# A helical minibinder for a Vibrio DUF2787 family protein

The target is a DUF2787 family protein from the Vibrio harveyi group, and the sequence used may represent a single domain of it.

Target sequence: MKVNYSELKAVFNLCSLEKLVAYHVDEIALNDDLQSFTLRFSPSGQPCQPVDIRVHRSHGEAWKVRYLTTYDSEQNTEAYFHFHFVHGWFYQSDIGACELLHPEVCQLFQSWLKGFIHQLRNDCYQPPQLILLASSNSN

The site consists of strands and their neighboring loops, presenting aromatic and histidine side chains alongside charged ones. The binder is a helical protein of 88 residues that faces this site with its first two helices and the loop between them.

Starting binder: HTEFVKEAEEFLEELLENAGEQDEHEKRISVKYIVARLEQDIDYVEKNFVVSKRERQIFKDFKKELKKVKTLEELLKVVRKHRKKLNQ

Computed backbone of the complex, before any changes:
Amino acid sequence: MKVNYSELKAVFNLCSLEKLVAYHVDEIALNDDLQSFTLRFSPSGQPCQPVDIRVHRSHGEAWKVRYLTTYDSEQNTEAYFHFHFVHGWFYQSDIGACELLHPEVCQLFQSWLKGFIHQLRNDCYQPPQLILLASSNSN
Amino acid sequence: HTEFVKEAEEFLEELLENAGEQDEHEKRISVKYIVARLEQDIDYVEKNFVVSKRERQIFKDFKKELKKVKTLEELLKVVRKHRKKLNQ
């Protein structure tokens, strides 16, 4: 149930995701009070899955990956894959639910991540959109 | 063999206390995940433990209600209801 983030970093290669996040936010002046946001990767006219990567941080700490969600298409708002690195959950629309640390989930994620990075390098995605929580409007 | 229901109740209470950390997409997935895990745990208990007729009926009703929930609040209400029944 509880999973240590450092253990997940090794198993799921979250360092690669953290570097990807840092690359995309390095040139953006983020509010120092911001504690979470989502990067949304939308297809650039290519047959690839949209991807949301949500990150979070405690005050003064580095960004950590909270969850990663893929979708069947840009029109589908229901998750196809969901990897939750805080709760240690895996969910897949056809398979159901299990623990992130199940060996088959780890293998699936590694294969998926390799493909995702390949697609990024081949310009299959538009530049990611930065999405903030709706509660930011409350001042 | 029914501890998993209390554990789900406690986790749902924690999620609802921390509602500011979750977006609406994450909340919907949390419902689906917890429902799926509860159904799996019920099946495991019914296959591997001696379960009374009363408990089997409670589990049957529980599964029916689990398929209808859409929010974390609804799910907590259903889980609390059936945890109480199992303790009677």

All structures here are computed, and so is the direction of each shift in binding, with neither checked by experiment. Each step modifies the best design so far and is compared with it. Residues belong to the binder unless labeled as the target's.

## The surfaces near target R66 and A97

Step 1 is E26G. In helix 2, E26 forms a salt bridge with target R66, hydrogen-bonds to target H84 and rests against target Y67 and H84. The result is a predicted loss, and the variant cannot be placed reliably on the target. Glycine removes the side chain responsible for these contacts and may also loosen the helix.

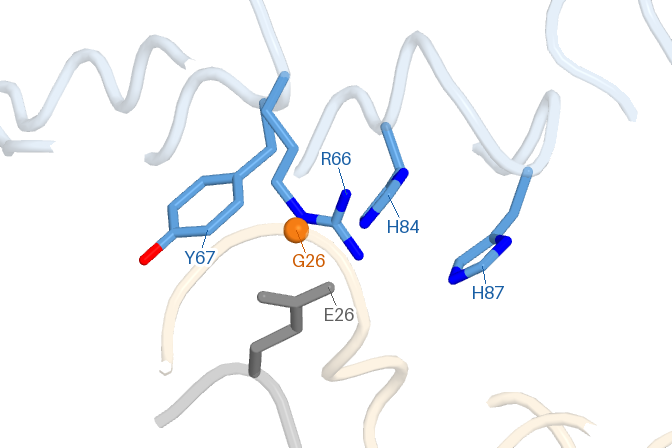
E26G laid onto the earlier design's pose near target R66, Y67, H84 and H87, with the old side chain in gray, the new one in orange and target residues in blue. Each close-up shows one of several predicted models, with close polar atoms joined by dashes; only those that persist from model to model count as bonds in the text.

Step 2, E26K+R37W, reverses the charge on that glutamate and replaces a helix 2 arginine that only grazes target A97 and E99. A loss is predicted here too, again without a dependable pose. Lysine could be repelled by target R66, although its effect cannot be separated from that of the tryptophan.

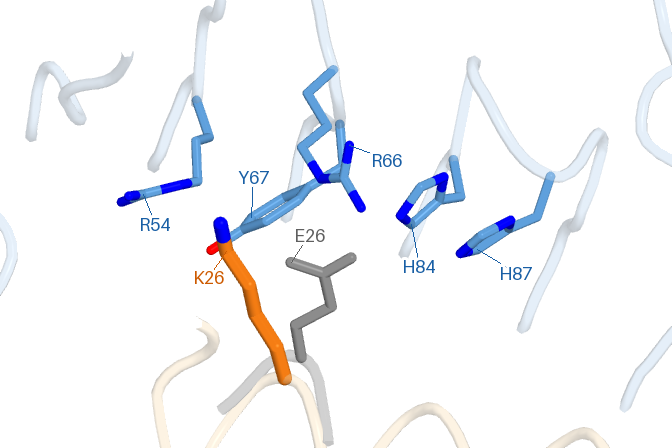
E26K laid onto the earlier design's pose, with target R54, R66, Y67, H84 and H87.

Step 3, E21G+R37F, pairs another replacement of R37 with glycine at the end of helix 1, where E21 brushes target R66. The pair gives a predicted loss. Its placement is uncertain, and the faint original contacts do little to explain the result.

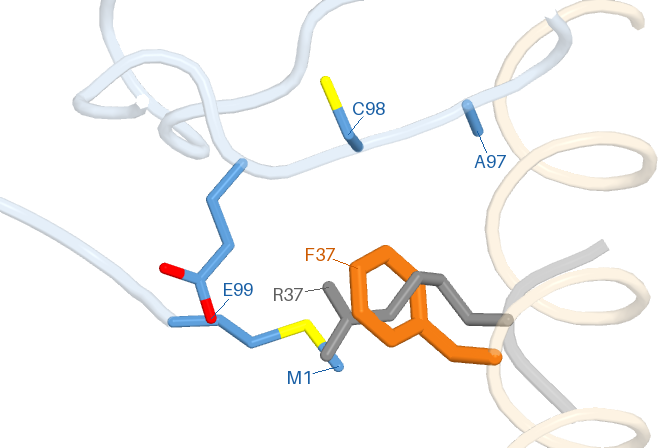
R37F with target M1, A97, C98 and E99.

Step 4, R37K, keeps the positive charge beside target A97 and E99. Predicted binding is essentially unchanged. Lysine still skims target A97, and H25 now leans on target Y67. So light a contact apparently accepts either basic residue.

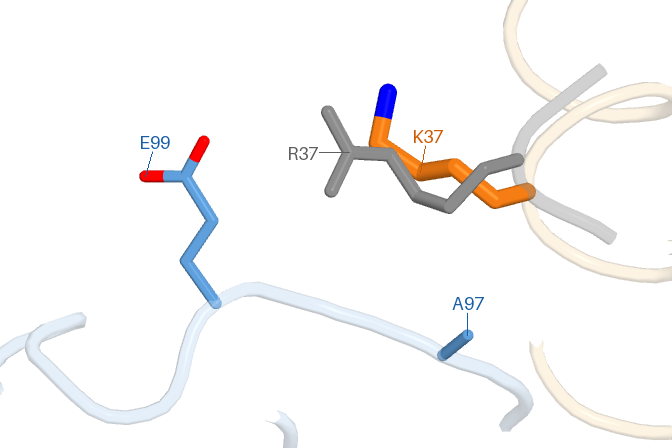
R37K beside target A97 and E99.

Step 5 tests G20N in helix 1, at a position with no lasting target contact. Neither a gain nor a loss is predicted. H25 again meets target Y67, but the asparagine finds no partner, which probably explains its neutrality. The starting binder remains the best design so far.

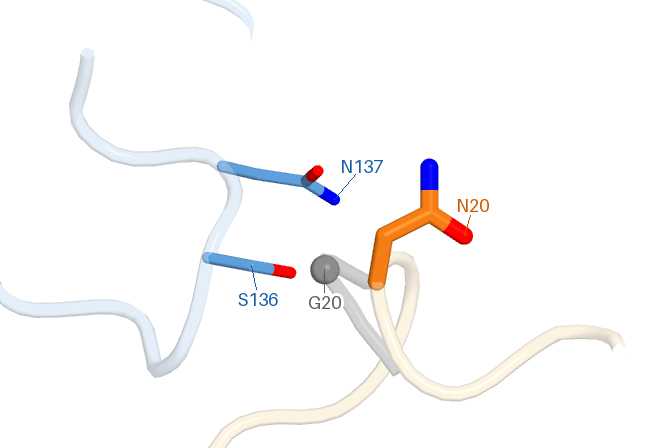
G20N with target S136 and N137.

## The connecting loop and the start of helix 2

Step 6 is Q22M+I29M. Loop residue Q22 lightly touches target R66 and H87, while I29 in helix 2 lies against target A79 and H82. This brings a predicted gain, and both changes are carried forward. M22 only grazes target R66, but M29 keeps the isoleucine's contacts and also reaches target Y91. In addition, D23 and H25 settle against target Y67, and H25 hydrogen-bonds to target T69. The longer, more flexible methionine plausibly fills the space at position 29 better, though neither change is tested alone.

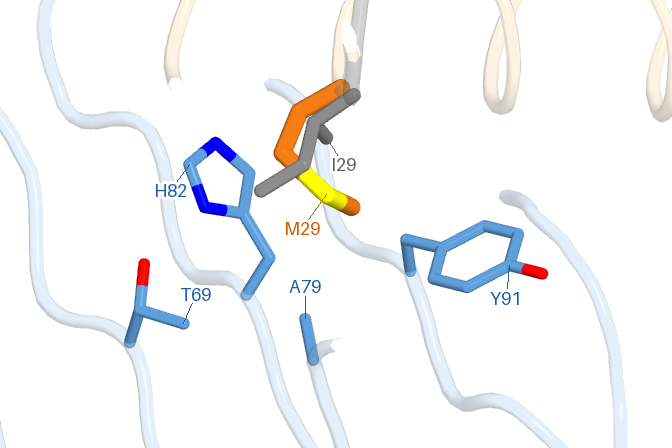
I29M among target T69, A79, H82 and Y91.

Step 7, D23Y+S30L, alters two contact sites. Loop residue D23 makes a salt bridge with target R54 and a hydrogen bond with target Y67, and S30 in helix 2 sits against target W89. A large loss is predicted, and no reliable complex emerges. Tyrosine gives up the charge pairing, and leucine may crowd the target tryptophan; either could contribute.

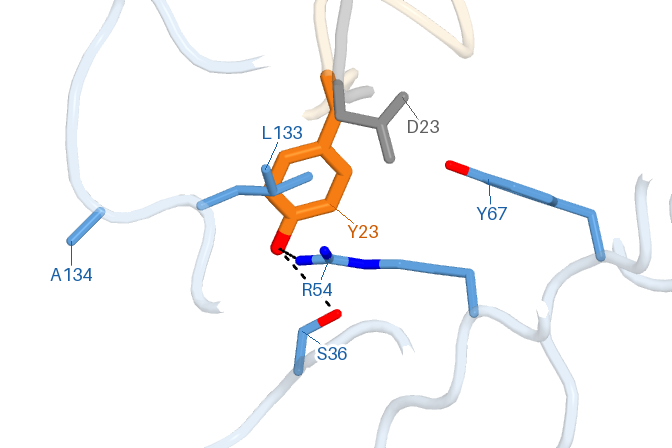
D23Y with target S36, R54, Y67, L133 and A134.

Step 8 makes R28E+K32R in helix 2. R28 has no persistent partner, whereas K32 pairs with target E78 and lies along target Y91. The prediction stays about level. E28 makes no steady contact, and R32 keeps the contact with target Y91 but not the salt bridge, suggesting that this charge pair is dispensable.

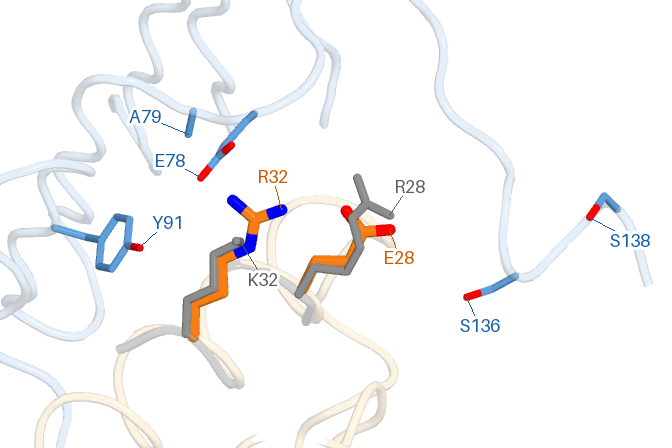
K32R and R28E with target E78, A79, Y91, S136 and S138.

Step 9, R28K+H82Y, changes R28 and the binder's own H82 in helix 4, both without steady target contacts. There is no appreciable predicted gain or loss. Y82 stays out of contact, while K28 forms a salt bridge with target E78. Such a pair may add little if it is exposed to water. Neither this variant nor the previous one is kept.

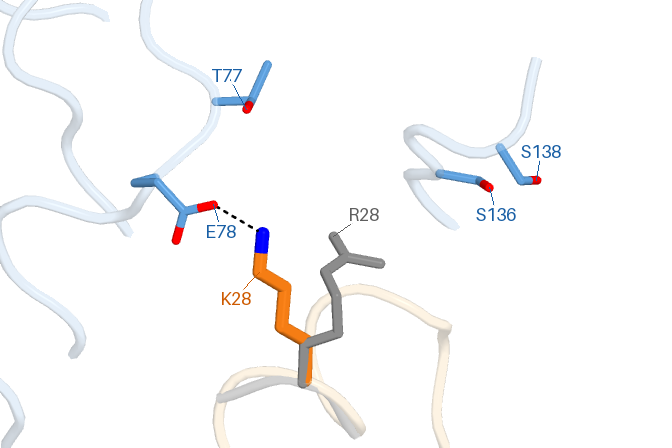
R28K with target T77, E78, S136 and S138.

Step 10 is H25I+E26A. H25 rests on target Y67, T69 and Y71 and hydrogen-bonds to the threonine, while E26 engages target R66, Y67 and H84. The outcome is a large predicted loss, with no trustworthy pose. Neither new side chain can make hydrogen bonds or salt bridges, so the pair probably strips this patch of its polar anchoring.

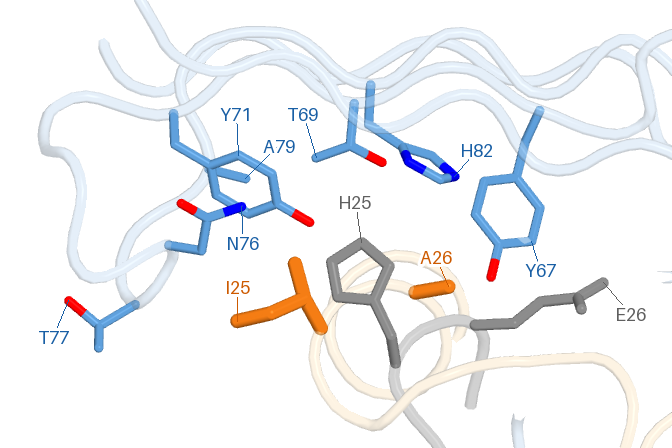
H25I and E26A with target Y67, T69, Y71, N76, T77, A79 and H82.

Step 11, E21T+E24S, removes the acids on either side of the loop. E21 has only a glancing contact with target R66, and E24 has no steady one. Predicted binding holds roughly constant, and the changes are not adopted. T21 and S24 are just as peripheral, so neither charge seems necessary in this design.

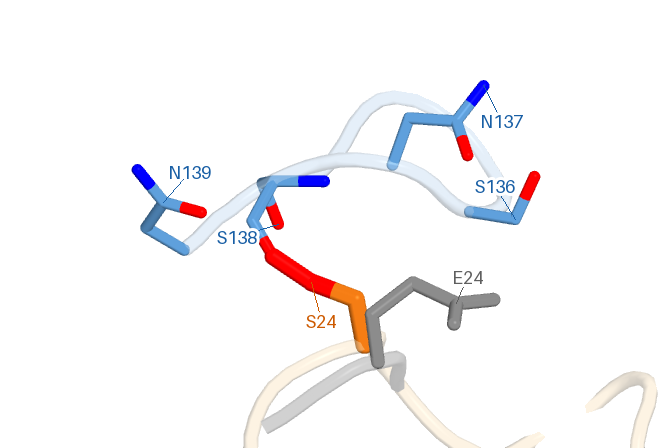
E24S with target S136, N137, S138 and N139.

## Target W89 and its surroundings

Step 12, F11Y, adds a hydroxyl to a helix 1 ring that contacts target M1 and W89. It yields a large predicted gain and becomes the best design so far. Y11 hydrogen-bonds to target W89, and R37 now rests on target C98, although D23 eases away from target R54 and H25 from target Y71. Because this is a single change, the gain belongs to the tyrosine, most likely through a hydrogen bond that helps fix helix 1 in place.

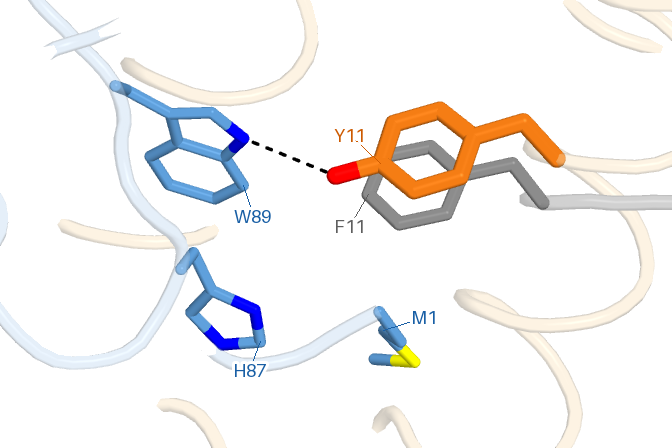
F11Y beside target M1, H87 and W89.

Step 13 is L15Q+H25N. L15 in helix 1 lies against target W89, while H25 contacts target Y67 and hydrogen-bonds to target T69. The predicted loss is large. Q15 merely skims target H87 and W89, and N25 hydrogen-bonds to target Y67 and T69 without the histidine's close fit. The salt bridge that E21 has by now formed with target K2 disappears, as does the R37 contact with target C98. The extra hydrogen bonding apparently cannot make up for poorer packing.

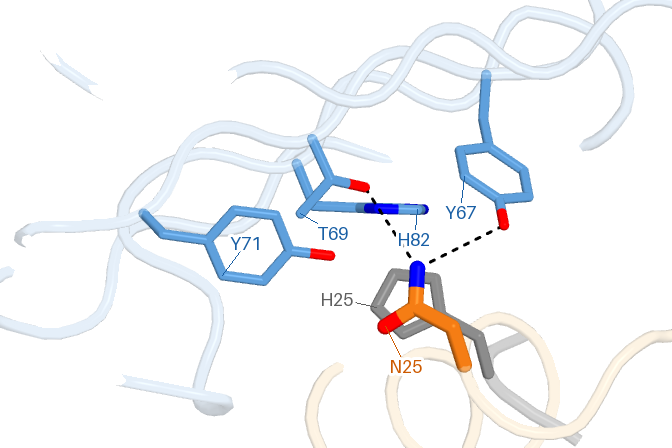
H25N with target Y67, T69, Y71 and H82.

Step 14, L15E+D23E, puts a charge in place of the leucine on target W89 and lengthens the acid bound to target R54 and Y67. This registers as a predicted loss. E23 preserves the aspartate's interactions, but E15 hardly reaches target H87 and W89. New contacts of M29 with target W89 and A36 with target G96 do not compensate. Losing the leucine's hydrophobic contact is the likelier cause.

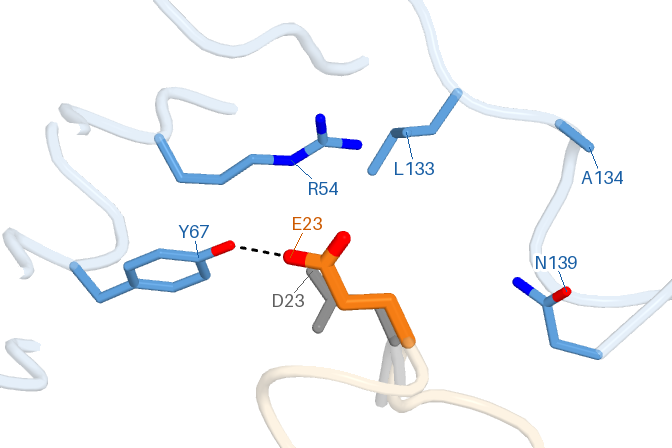
D23E with target R54, Y67, L133, A134 and N139.

Step 15 tries R37F alone, with the arginine now lying against target A97 and C98. A predicted loss follows. Phenylalanine touches the same residues, so the contacts do not account for it. A flexible, positive side chain may be better suited to the neighborhood of target E99.

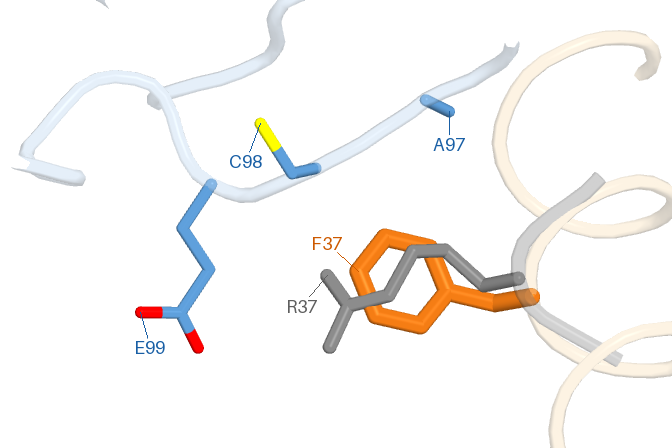
R37F with target A97, C98 and E99.

Step 16, R28S+S30W, shortens the unengaged R28 and enlarges the serine facing target W89. The prediction is a loss. S28 has no steady partner. W30 contacts target H87 and W89, and M29 also reaches the target tryptophan, but Y11 loses its hydrogen bond and both Y33 and R37 leave target C98. The bulky ring probably shifts the binder out of its earlier fit.

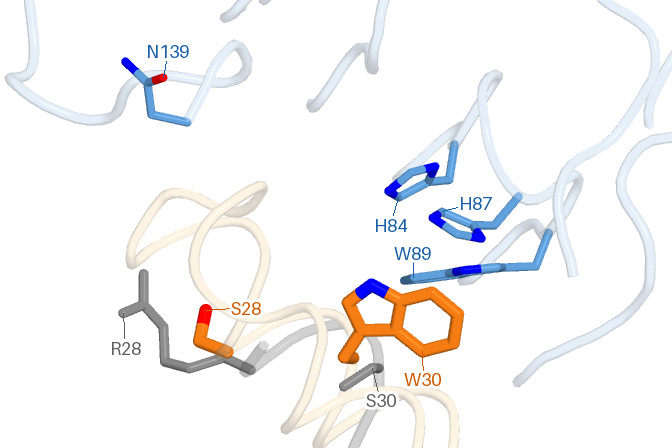
S30W and R28S with target H84, H87, W89 and N139.

Step 17 is L15V+R37K, replacing the leucine on target W89 and the arginine on target A97 and C98. Together they produce a large predicted loss. V15 makes no lasting contact, and K37 only brushes target A97. E21 also parts from target K2, S30 from target W89 and Y33 from target C98. Valine is probably too short to reach the tryptophan. R37K was neutral in step 4, but arginine now makes closer contacts, so the lysine may share responsibility.

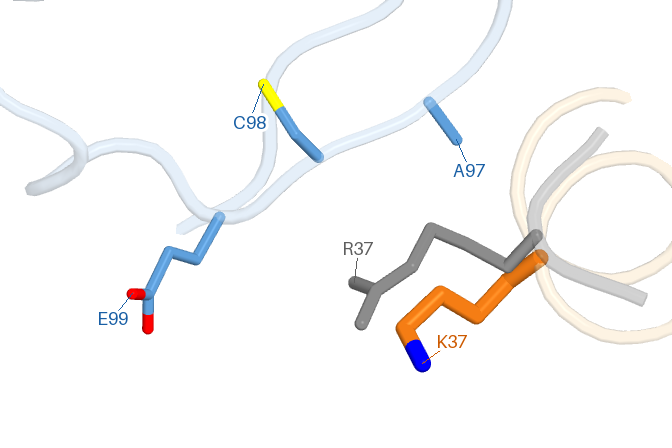
R37K with target A97, C98 and E99.

Step 18, R28K+S30A, returns to the unpaired arginine and the serine against target W89. The combination gives a predicted gain and is carried forward. K28 forms a salt bridge with target E78, A30 keeps the contact with target W89, and D23 again lies close against target R54. Alanine is small, nonpolar and favorable in a helix, which should suit a tight spot against an aromatic ring. The neutral result with K28 in step 9 points toward alanine as the source, without isolating it.

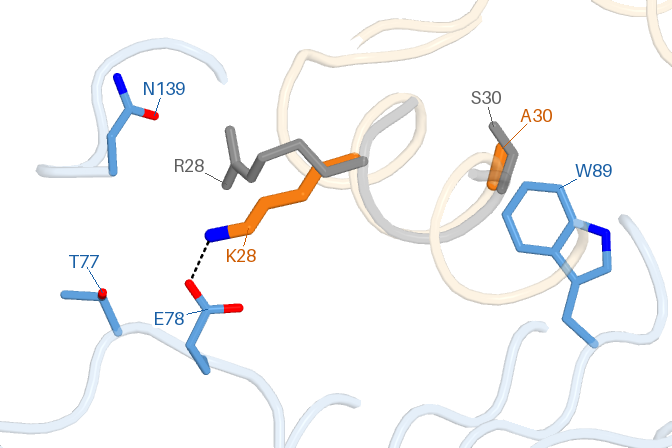
S30A and R28K with target T77, E78, W89 and N139.

Step 19, Y11F+A30S, restores two starting residues. Y11 touches target M1 and hydrogen-bonds to target W89, against which A30 also sits. The double reversion causes a large predicted loss. F11 and S30 both still contact the tryptophan, but the hydrogen bond is gone and R37 leaves target C98. This agrees with the importance of the tyrosine hydroxyl inferred in step 12, while the serine's share remains unresolved.

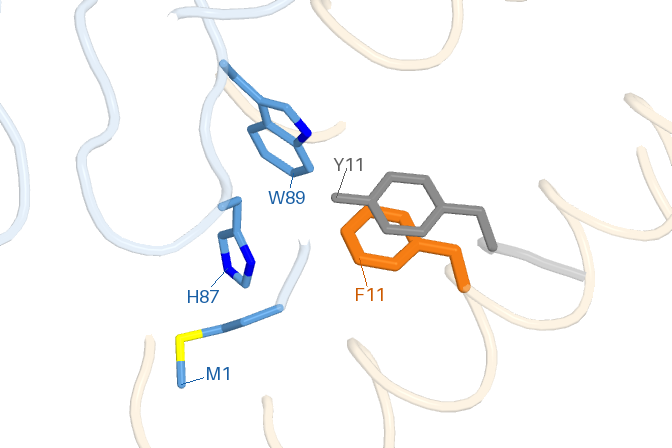
Y11F beside target M1, H87 and W89.

## The complete interface

The best design overall comes from step 18 and carries F11Y+Q22M+R28K+I29M+S30A. It shows a large predicted gain over the starting binder, and its interface is modeled with confidence.

Final binder: HTEFVKEAEEYLEELLENAGEMDEHEKKMAVKYIVARLEQDIDYVEKNFVVSKRERQIFKDFKKELKKVKTLEELLKVVRKHRKKLNQ

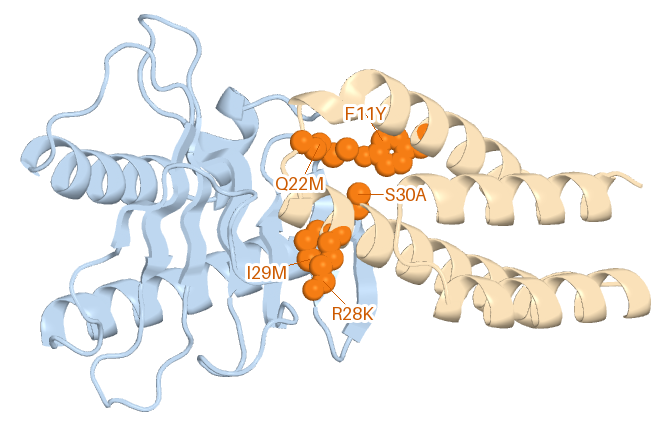
The whole final complex, with the target in pale blue, the binder in pale orange and side chains that differ from the start as orange spheres.

The predictions favor a binder that surrounds target W89 with closely fitted side chains: tyrosine at position 11 for a hydrogen bond, leucine at 15 for hydrophobic reach, and a small residue, preferably alanine, at 30. Y33 also covers this tryptophan and extends to target A97 and C98, though it is never varied. Nearby, the preferred residues are methionine at 29, against target A79, H82 and Y91, and arginine at 37, along target A97 and C98.

The other main patch is polar. There the predictions favor an acid at 23 for target R54 and Y67, histidine at 25 for target Y67 and T69, and glutamate at 26 for target R66 and H84. Salt bridges to target E78 appear less important, and positions 20, 24 and 28 tolerate the substitutions seen in the neutral steps.

The designs to avoid, by prediction, lose the hydroxyl at 11, put a polar or shorter residue at 15, add bulk at 30, place an aromatic ring at 37, or remove the acid at 23 or 26. The evidence is most direct for positions 11, 26 and 37, which are each changed alone, while the other preferences rest on paired changes.